Engineer: The target is an SgcJ/EcaC family oxidoreductase from Actinomycetes.

Target sequence: MPFPRDVPSRFAEAWNRGDPDGIAGLFAADADFVNVVGLWWHDRESIRDAHAYGLRTIFPGSVLRVSGTAVRQIGPDAAVVHCRWTLRGQRLPSGSDGDVRRGVFSFVTRRLDTGWLVVSAHNTDVVPGAESLAAQDGRRAAVNYRDGRFEGVATDAAN

Starting minibinder sequence: MSDWTLEELKEPYENPDEVIFSIKNLQRDFEQAMKYFAKRYEELKASGSEGSEEEIKELEAMTEEYIRKFNEELAELLAVLKALS

Computed backbone of the complex, before any changes:
Amino acid sequence: MPFPRDVPSRFAEAWNRGDPDGIAGLFAADADFVNVVGLWWHDRESIRDAHAYGLRTIFPGSVLRVSGTAVRQIGPDAAVVHCRWTLRGQRLPSGSDGDVRRGVFSFVTRRLDTGWLVVSAHNTDVVPGAESLAAQDGRRAAVNYRDGRFEGVATDAAN
Amino acid sequence: MSDWTLEELKEPYENPDEVIFSIKNLQRDFEQAMKYFAKRYEELKASGSEGSEEEIKELEAMTEEYIRKFNEELAELLAVLKALS
């Protein structure tokens, strides 16, 4: 990629083509990727395989849009890229479509002889109205301390 | 693309200042990209090698794509800014 700013759009383009090889090609061979629930993939092959599964099973036909790209240049050969994303058309385990989701990506990028590559990616889901997460009694929920609400998606322990 | 509604386009932004921040980042990155393309073009012209003509054509195509993407993104951000103001 010629610039760090290209990363979010290239990622969304490959996602929207259903192309896990195109996603993986943005990453260094030993790159890290942390997904929205904290799964951590430690190389390009694992990043490719995880996205192949996701695009086939979770997100077939989904649409990913990126916006608000911000580049923080660290030096001539390193930059951090943030972007917002919006996702529609996630397939729920029931087989129906889920509601629209939003989030923020961070990409740590490095300039190599072949151009800019992602060395680390970190994804975070936006939880509307929340200030934090809390965990209690094996459940996890979003919380907002300013309005006194304790509302969120309970995640029962599976397995 | 054009099948995202204005409501969907503005939804990620909490307030007009977040859109202004995005516009400023876009403008800065575009200026840096144009400087890079201009410098690269002069380097390729100066080299004079047989492969330079193909590289120049690729550089020109990349430059035009960047200008097109910039104009599209800026128009979108300005529409979102207007809707939030």

Analyst: Every structure and change in binding discussed here is a computational prediction rather than an experimental observation.

Engineer: What happens with isoleucine in place of Ala33, in the binder's second helix?

Analyst: The variant is a better predicted binder and becomes the working design. Alanine already rests against the target's Phe3, and isoleucine keeps that contact with a larger nonpolar side chain, which probably fills the space beside the ring more fully. The gain comes even though the binder's Phe21 loses its contact with the target's Ala70.

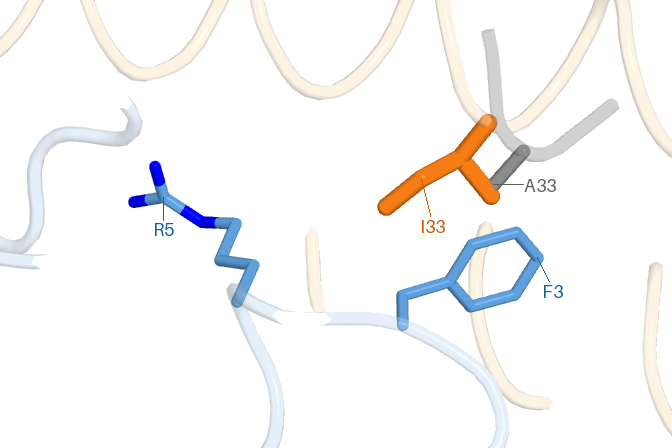
Isoleucine (orange) in place of the binder's Ala33 (gray), with the target's Phe3 and Arg5 in blue. Dashes in these pictures mark polar contacts in a single prediction; the text follows the consensus of the predictions, so the two can differ.

Engineer: And glutamine in place of Tyr36, a turn further along that helix?

Analyst: Computed binding is about the same, so tyrosine stays. Both side chains lie against the target's Phe3. This suggests that the contact doesn't need an aromatic ring, and that glutamine offers enough surface to maintain it.

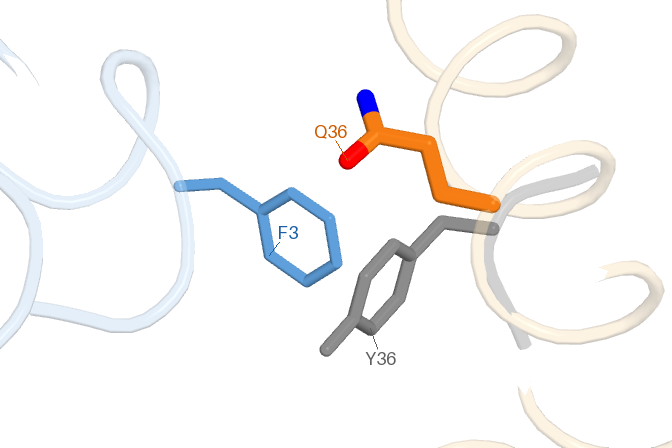
Glutamine in place of the binder's Tyr36, with the target's Phe3.

Engineer: What about leucine in place of Glu18, near the start of the same helix?

Analyst: Computed binding goes down, and the substitution is dropped. Glutamate forms a salt bridge with the target's Arg84, whereas leucine only grazes that arginine, and the binder's Tyr13 stops resting against it too. The likely cost is that a positive charge on the target loses its negative partner, a role no hydrocarbon side chain can fill.

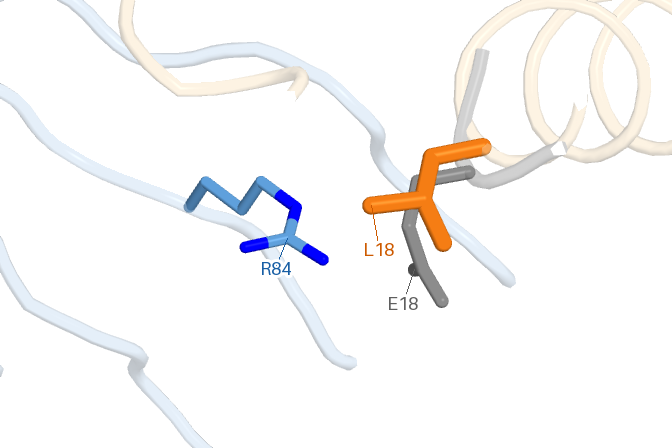
Leucine in place of the binder's Glu18, with the target's Arg84.

Engineer: How does the binder fare with phenylalanine in place of Tyr36?

Analyst: It is neither a better nor a poorer predicted binder, and the working design stands. The ring still meets the target's Phe3 without its hydroxyl. With tyrosine, phenylalanine and glutamine all serving about equally, position 36 looks tolerant.

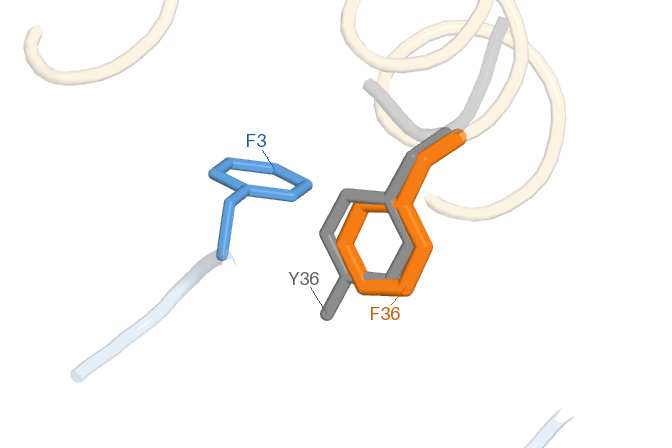
Phenylalanine in place of the binder's Tyr36, with the target's Phe3.

Engineer: What does glutamine in place of Ile33 do to the binder?

Analyst: Computed binding holds roughly level, and isoleucine is retained. Glutamine also sits against the target's Phe3, so size may matter more here than a purely nonpolar character.

Other contacts shift and may offset one another. The binder's Glu11 and Glu14 gain salt bridges to the target's Arg88 and Arg102 respectively, and its Pro12 settles against the target's Thr86. Meanwhile, the binder's Trp4 leaves the target's Thr86 and Arg88, and its Tyr66 leaves the target's Phe3.

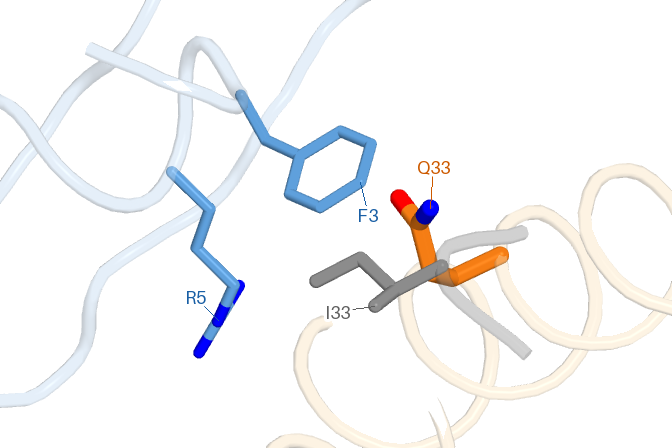
Glutamine in place of the binder's Ile33, with the target's Phe3 and Arg5.

Engineer: Suppose the binder's second helix has alanine in place of Asp29.

Analyst: There is little change in computed binding, and aspartate stays. Aspartate touches the target's Arg5 and Val71, forming a salt bridge with the first and a hydrogen bond to the backbone of the second. Alanine keeps only the packing against Arg5.

Its neighbours may compensate. The binder's Phe21 returns to the target's Ala70, and the binder's Asn25 gains a hydrogen bond to the target's Val71 backbone as its Arg28 loses one. A residue with many contacts can still be replaceable.

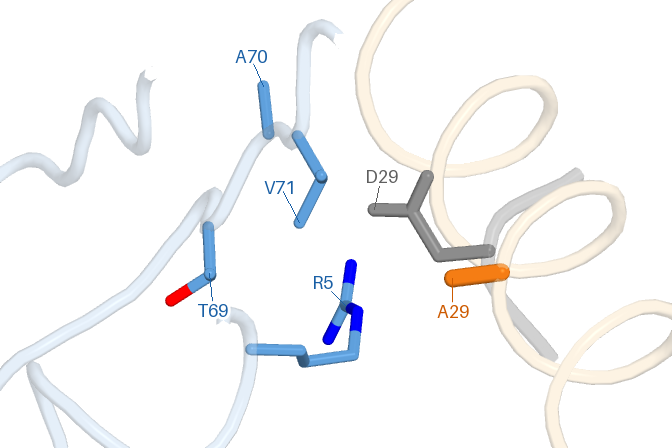
Alanine in place of the binder's Asp29, with the target's Arg5, Thr69, Ala70 and Val71.

Engineer: And a binder with phenylalanine in place of Ile33?

Analyst: That is a far poorer predicted binder, so isoleucine remains. The new ring still contacts the target's Phe3, but the binder's Phe37 no longer does. The shifts at the binder's Trp4, Glu11, Pro12 and Glu14 also appear with glutamine here, so they are unlikely to explain the drop. More plausibly, a medium side chain fits, while a bulky, rigid ring crowds its neighbour away.

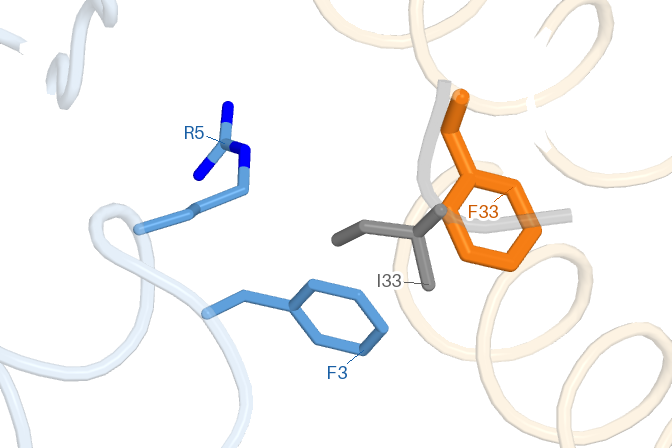
Phenylalanine in place of the binder's Ile33, with the target's Phe3 and Arg5.

Engineer: What comes of asparagine in place of Ser2, in the binder's opening loop?

Analyst: Computed binding is essentially unchanged, and serine is kept. Serine only brushes the target's Arg88, and asparagine makes no lasting contact, so there seems to be little at stake.

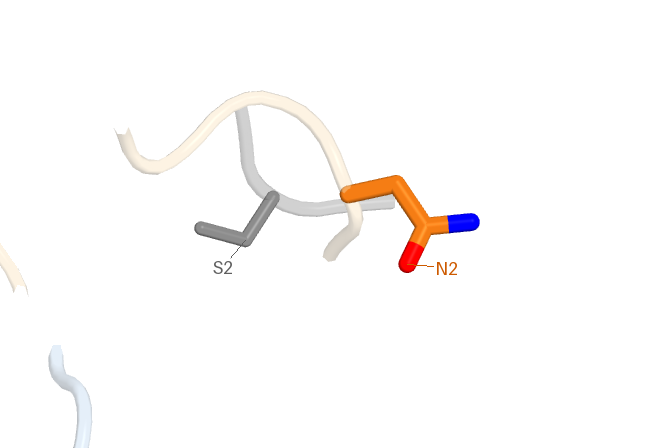
Asparagine in place of the binder's Ser2, with the earlier binder superimposed on the new pose and no target residue near enough to show.

Engineer: How about tryptophan in place of Leu26, in the binder's second helix?

Analyst: The variant is a comparable predicted binder and isn't carried forward. Leucine hardly reaches the target's Arg5, while tryptophan lies against it. The binder's Asn25 gains hydrogen bonds to that arginine and to the target's Val71 backbone, and its Phe21 regains the target's Ala70.

However, the binder's Glu73 loses its salt bridge with the target's Arg5, and its Arg28 loses the hydrogen bond to the target's Val71. The gains and losses appear to cancel.

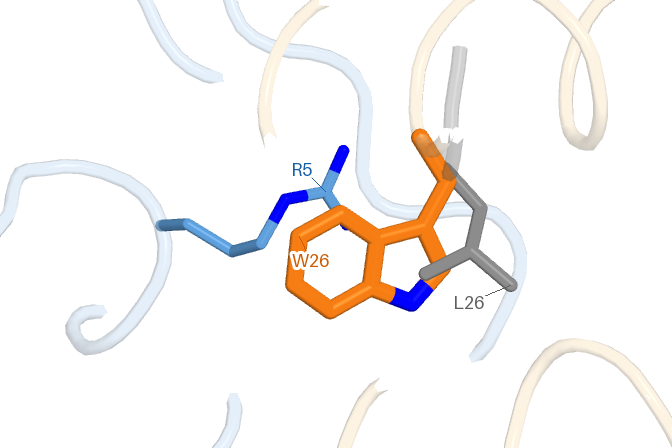
Tryptophan in place of the binder's Leu26, with the target's Arg5.

Engineer: In the binder's first helix, what is the effect of glutamine in place of Leu9?

Analyst: Computed binding goes down sharply, and leucine stays. Leucine rests against the target's Arg65, whose long side chain offers nonpolar surface as well as charge. The variant cannot be placed reliably on the target, so there are no new contacts to interpret. A polar amide may spoil that packing or unsettle the helix's position within the binder.

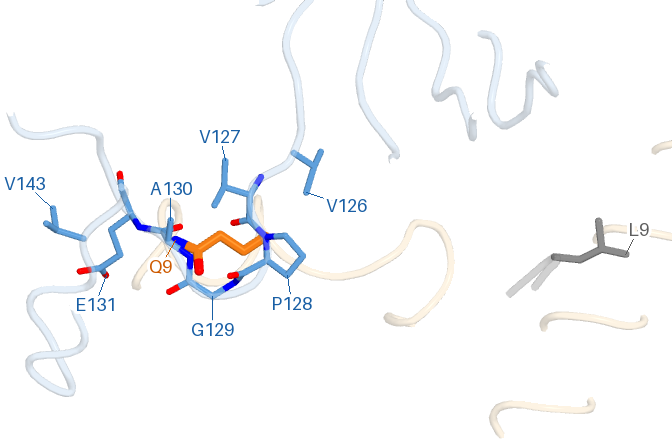
Glutamine in place of the binder's Leu9, overlaid on the earlier design's pose, with the target's Val126 through Glu131 and Val143.

Engineer: And next door, serine in place of Glu8?

Analyst: This makes a poorer predicted binder, so glutamate is kept. Its salt bridge with the target's Arg88 becomes a hydrogen bond from serine, and a short, neutral side chain is probably a weaker partner for arginine. The binder's Phe21 and Asn25 gain contacts with the target's Ala70 and Val71 respectively, but these don't make up the difference.

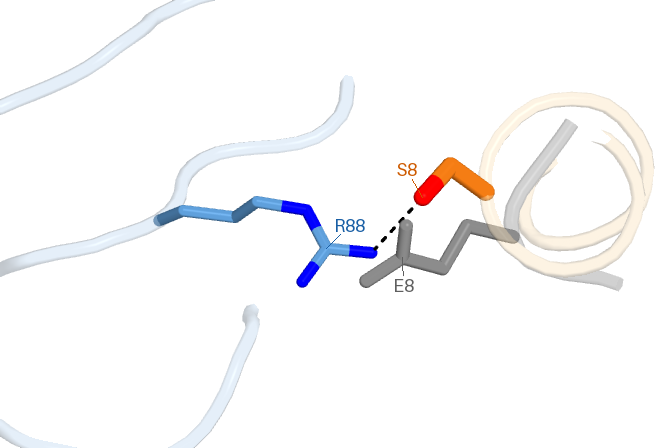
Serine in place of the binder's Glu8, with the target's Arg88.

Engineer: What about aspartate in place of Tyr66, in the binder's third helix?

Analyst: Computed binding goes down, and the variant is set aside. Tyrosine lies against the target's Phe3 and Asp6 and forms a hydrogen bond with the latter. Aspartate gives up those contacts and brings a negative charge close to the target's Asp6, where repulsion is likely. A new contact between the binder's Met62 and the target's Pro2 doesn't rescue it.

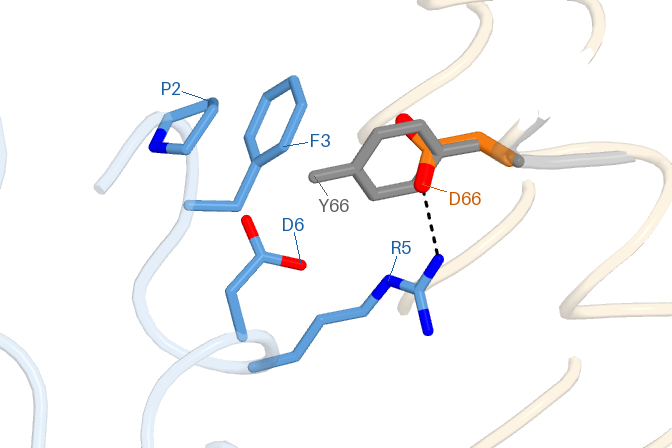
Aspartate in place of the binder's Tyr66, with the target's Pro2, Phe3, Arg5 and Asp6.

Engineer: How does the binder respond to proline in place of Glu8?

Analyst: It becomes a much poorer predicted binder, and glutamate again stays. No dependable arrangement of the complex emerges, so the reason has to be inferred. Proline cannot form the salt bridge with the target's Arg88, and its ring constrains the backbone and removes an amide hydrogen. Distortion of the first helix could explain why it costs more than serine.

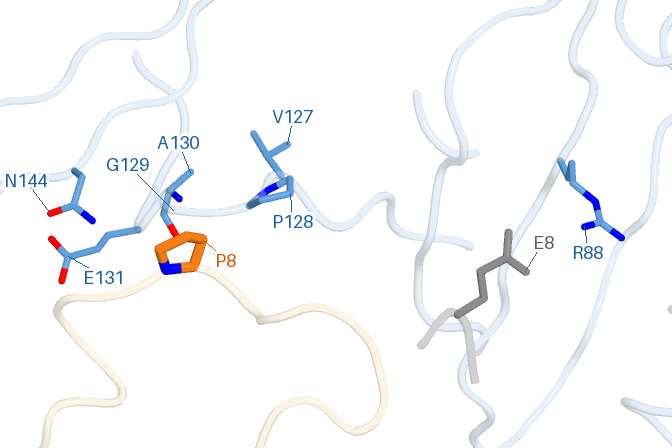
Proline in place of the binder's Glu8, overlaid on the earlier design's pose, with the target's Arg88, Val127 through Glu131 and Asn144.

Engineer: What happens with aspartate in place of Glu14, in the loop after the binder's first helix?

Analyst: Computed binding goes up, and the substitution joins Ile33 in the working design. Glutamate has no consistent partner here, whereas aspartate forms a salt bridge with the target's Arg102. The charge is the same, so the likely advantage is geometric: a shorter, less flexible side chain may hold the carboxylate where the arginine can meet it.

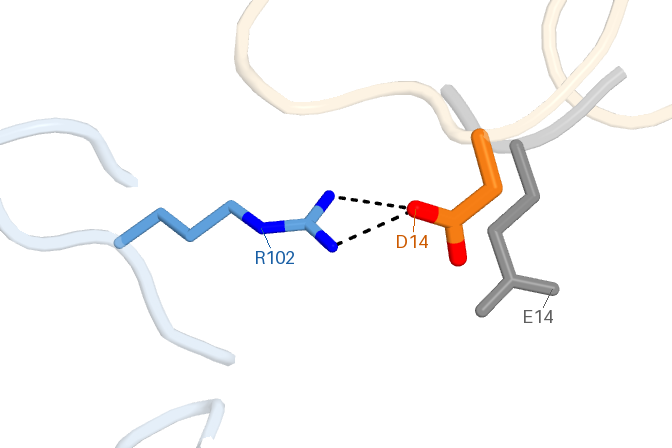
Aspartate in place of the binder's Glu14, with the target's Arg102.

Engineer: And aspartate in place of Ser22, in the binder's second helix?

Analyst: The result is a better predicted binder, which becomes the working design. Serine scarcely meets the target's Gly68, while aspartate fits against it and forms a salt bridge with the target's Arg84.

In exchange, the binder's Glu18 loses its salt bridge to that arginine, its Pro12 loses a backbone hydrogen bond to the same residue, and its Tyr13 loses a hydrogen bond to the target's Gly68 backbone. Position 22 seems to present the negative charge well enough to outweigh those losses.

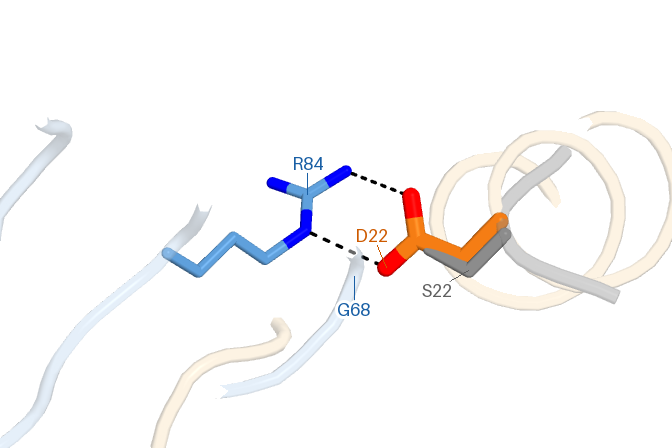
Aspartate in place of the binder's Ser22, with the target's Gly68 and Arg84.

Engineer: What does histidine in place of Tyr66 do to this binder?

Analyst: Computed binding goes down, so tyrosine is retained. Histidine keeps a ring against the target's Phe3 but loses both the packing and the hydrogen bond with the target's Asp6. Taken with the aspartate variant at this position, that suggests tyrosine is valuable because it reaches both target residues at once.

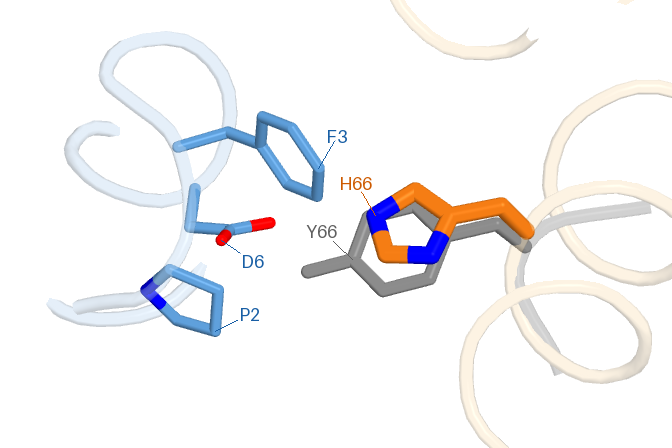
Histidine in place of the binder's Tyr66, with the target's Pro2, Phe3 and Asp6.

Engineer: How about lysine in place of Glu60, also in the binder's third helix?

Analyst: Computed binding stays about where it is, as does the working design. Neither side chain has a stable contact with the target, which probably explains why even reversing the charge matters so little.

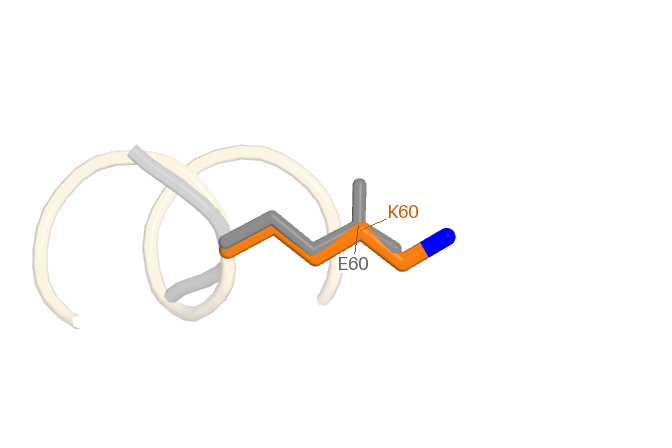
Lysine in place of the binder's Glu60, with no target residue near enough to show.

Engineer: And lysine in place of Phe21, in the binder's second helix?

Analyst: It is a similar predicted binder, and phenylalanine stays. In the working design the ring only skims the target's Arg84, and lysine finds no regular partner. The position appears to be peripheral to the interface.

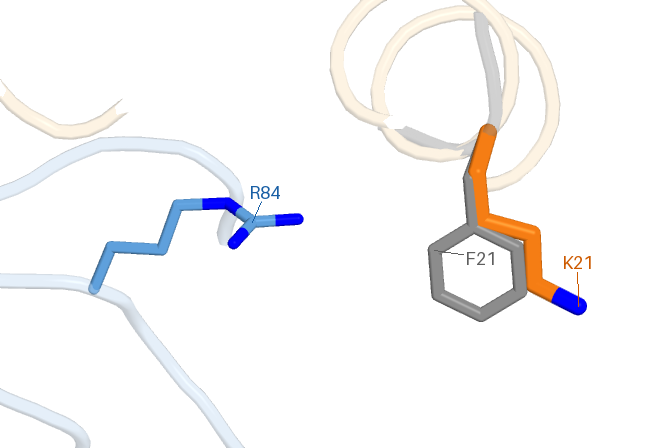
Lysine in place of the binder's Phe21, with the target's Arg84.

Engineer: Which design comes out best overall?

Analyst: The one with isoleucine in place of Ala33, aspartate in place of Glu14 and aspartate in place of Ser22. It is a far better predicted binder than the starting design, and its interface is modelled with confidence.

Final sequence: MSDWTLEELKEPYDNPDEVIFDIKNLQRDFEQIMKYFAKRYEELKASGSEGSEEEIKELEAMTEEYIRKFNEELAELLAVLKALS

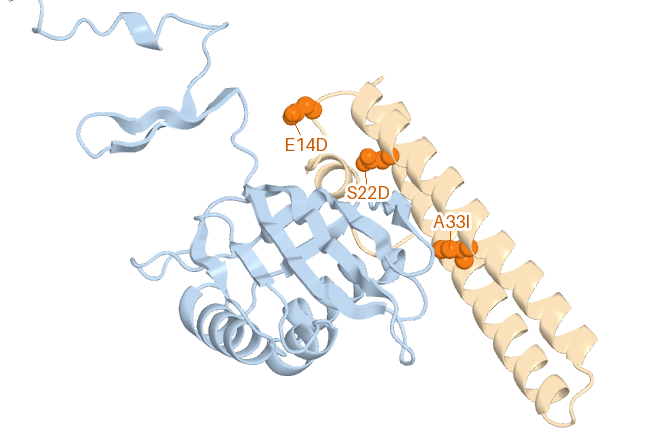
The whole final complex, with the target in pale blue, the binder in pale orange and the side chains that differ from the start as orange spheres.

Engineer: So what does this target want from a binder?

Analyst: The predictions favor well-placed acidic side chains facing the arginines on the target's strands. The binder's Glu8 pairs with the target's Arg88, its Asp14 with the target's Arg102 and its Asp22 with the target's Arg84. Length and location seem to count alongside charge. Not every salt bridge is essential, since the one between the binder's Asp29 and the target's Arg5 can go with little predicted effect.

They also favor snug packing around the target's Phe3. That means a medium side chain such as isoleucine or glutamine at binder position 33, room for the binder's Phe37, and tyrosine at binder position 66 to reach the target's Asp6 as well. Leucine is worth keeping at binder position 9, although the reason is less certain. Binder positions 2, 21, 26, 36 and 60 tolerate the substitutions tried.

The predictions argue against removing the acidic partners of the target's Arg84 and Arg88. On the binder, they also disfavor aspartate or histidine at position 66 and, most strongly, a bulky ring at position 33, glutamine at position 9 or proline at position 8.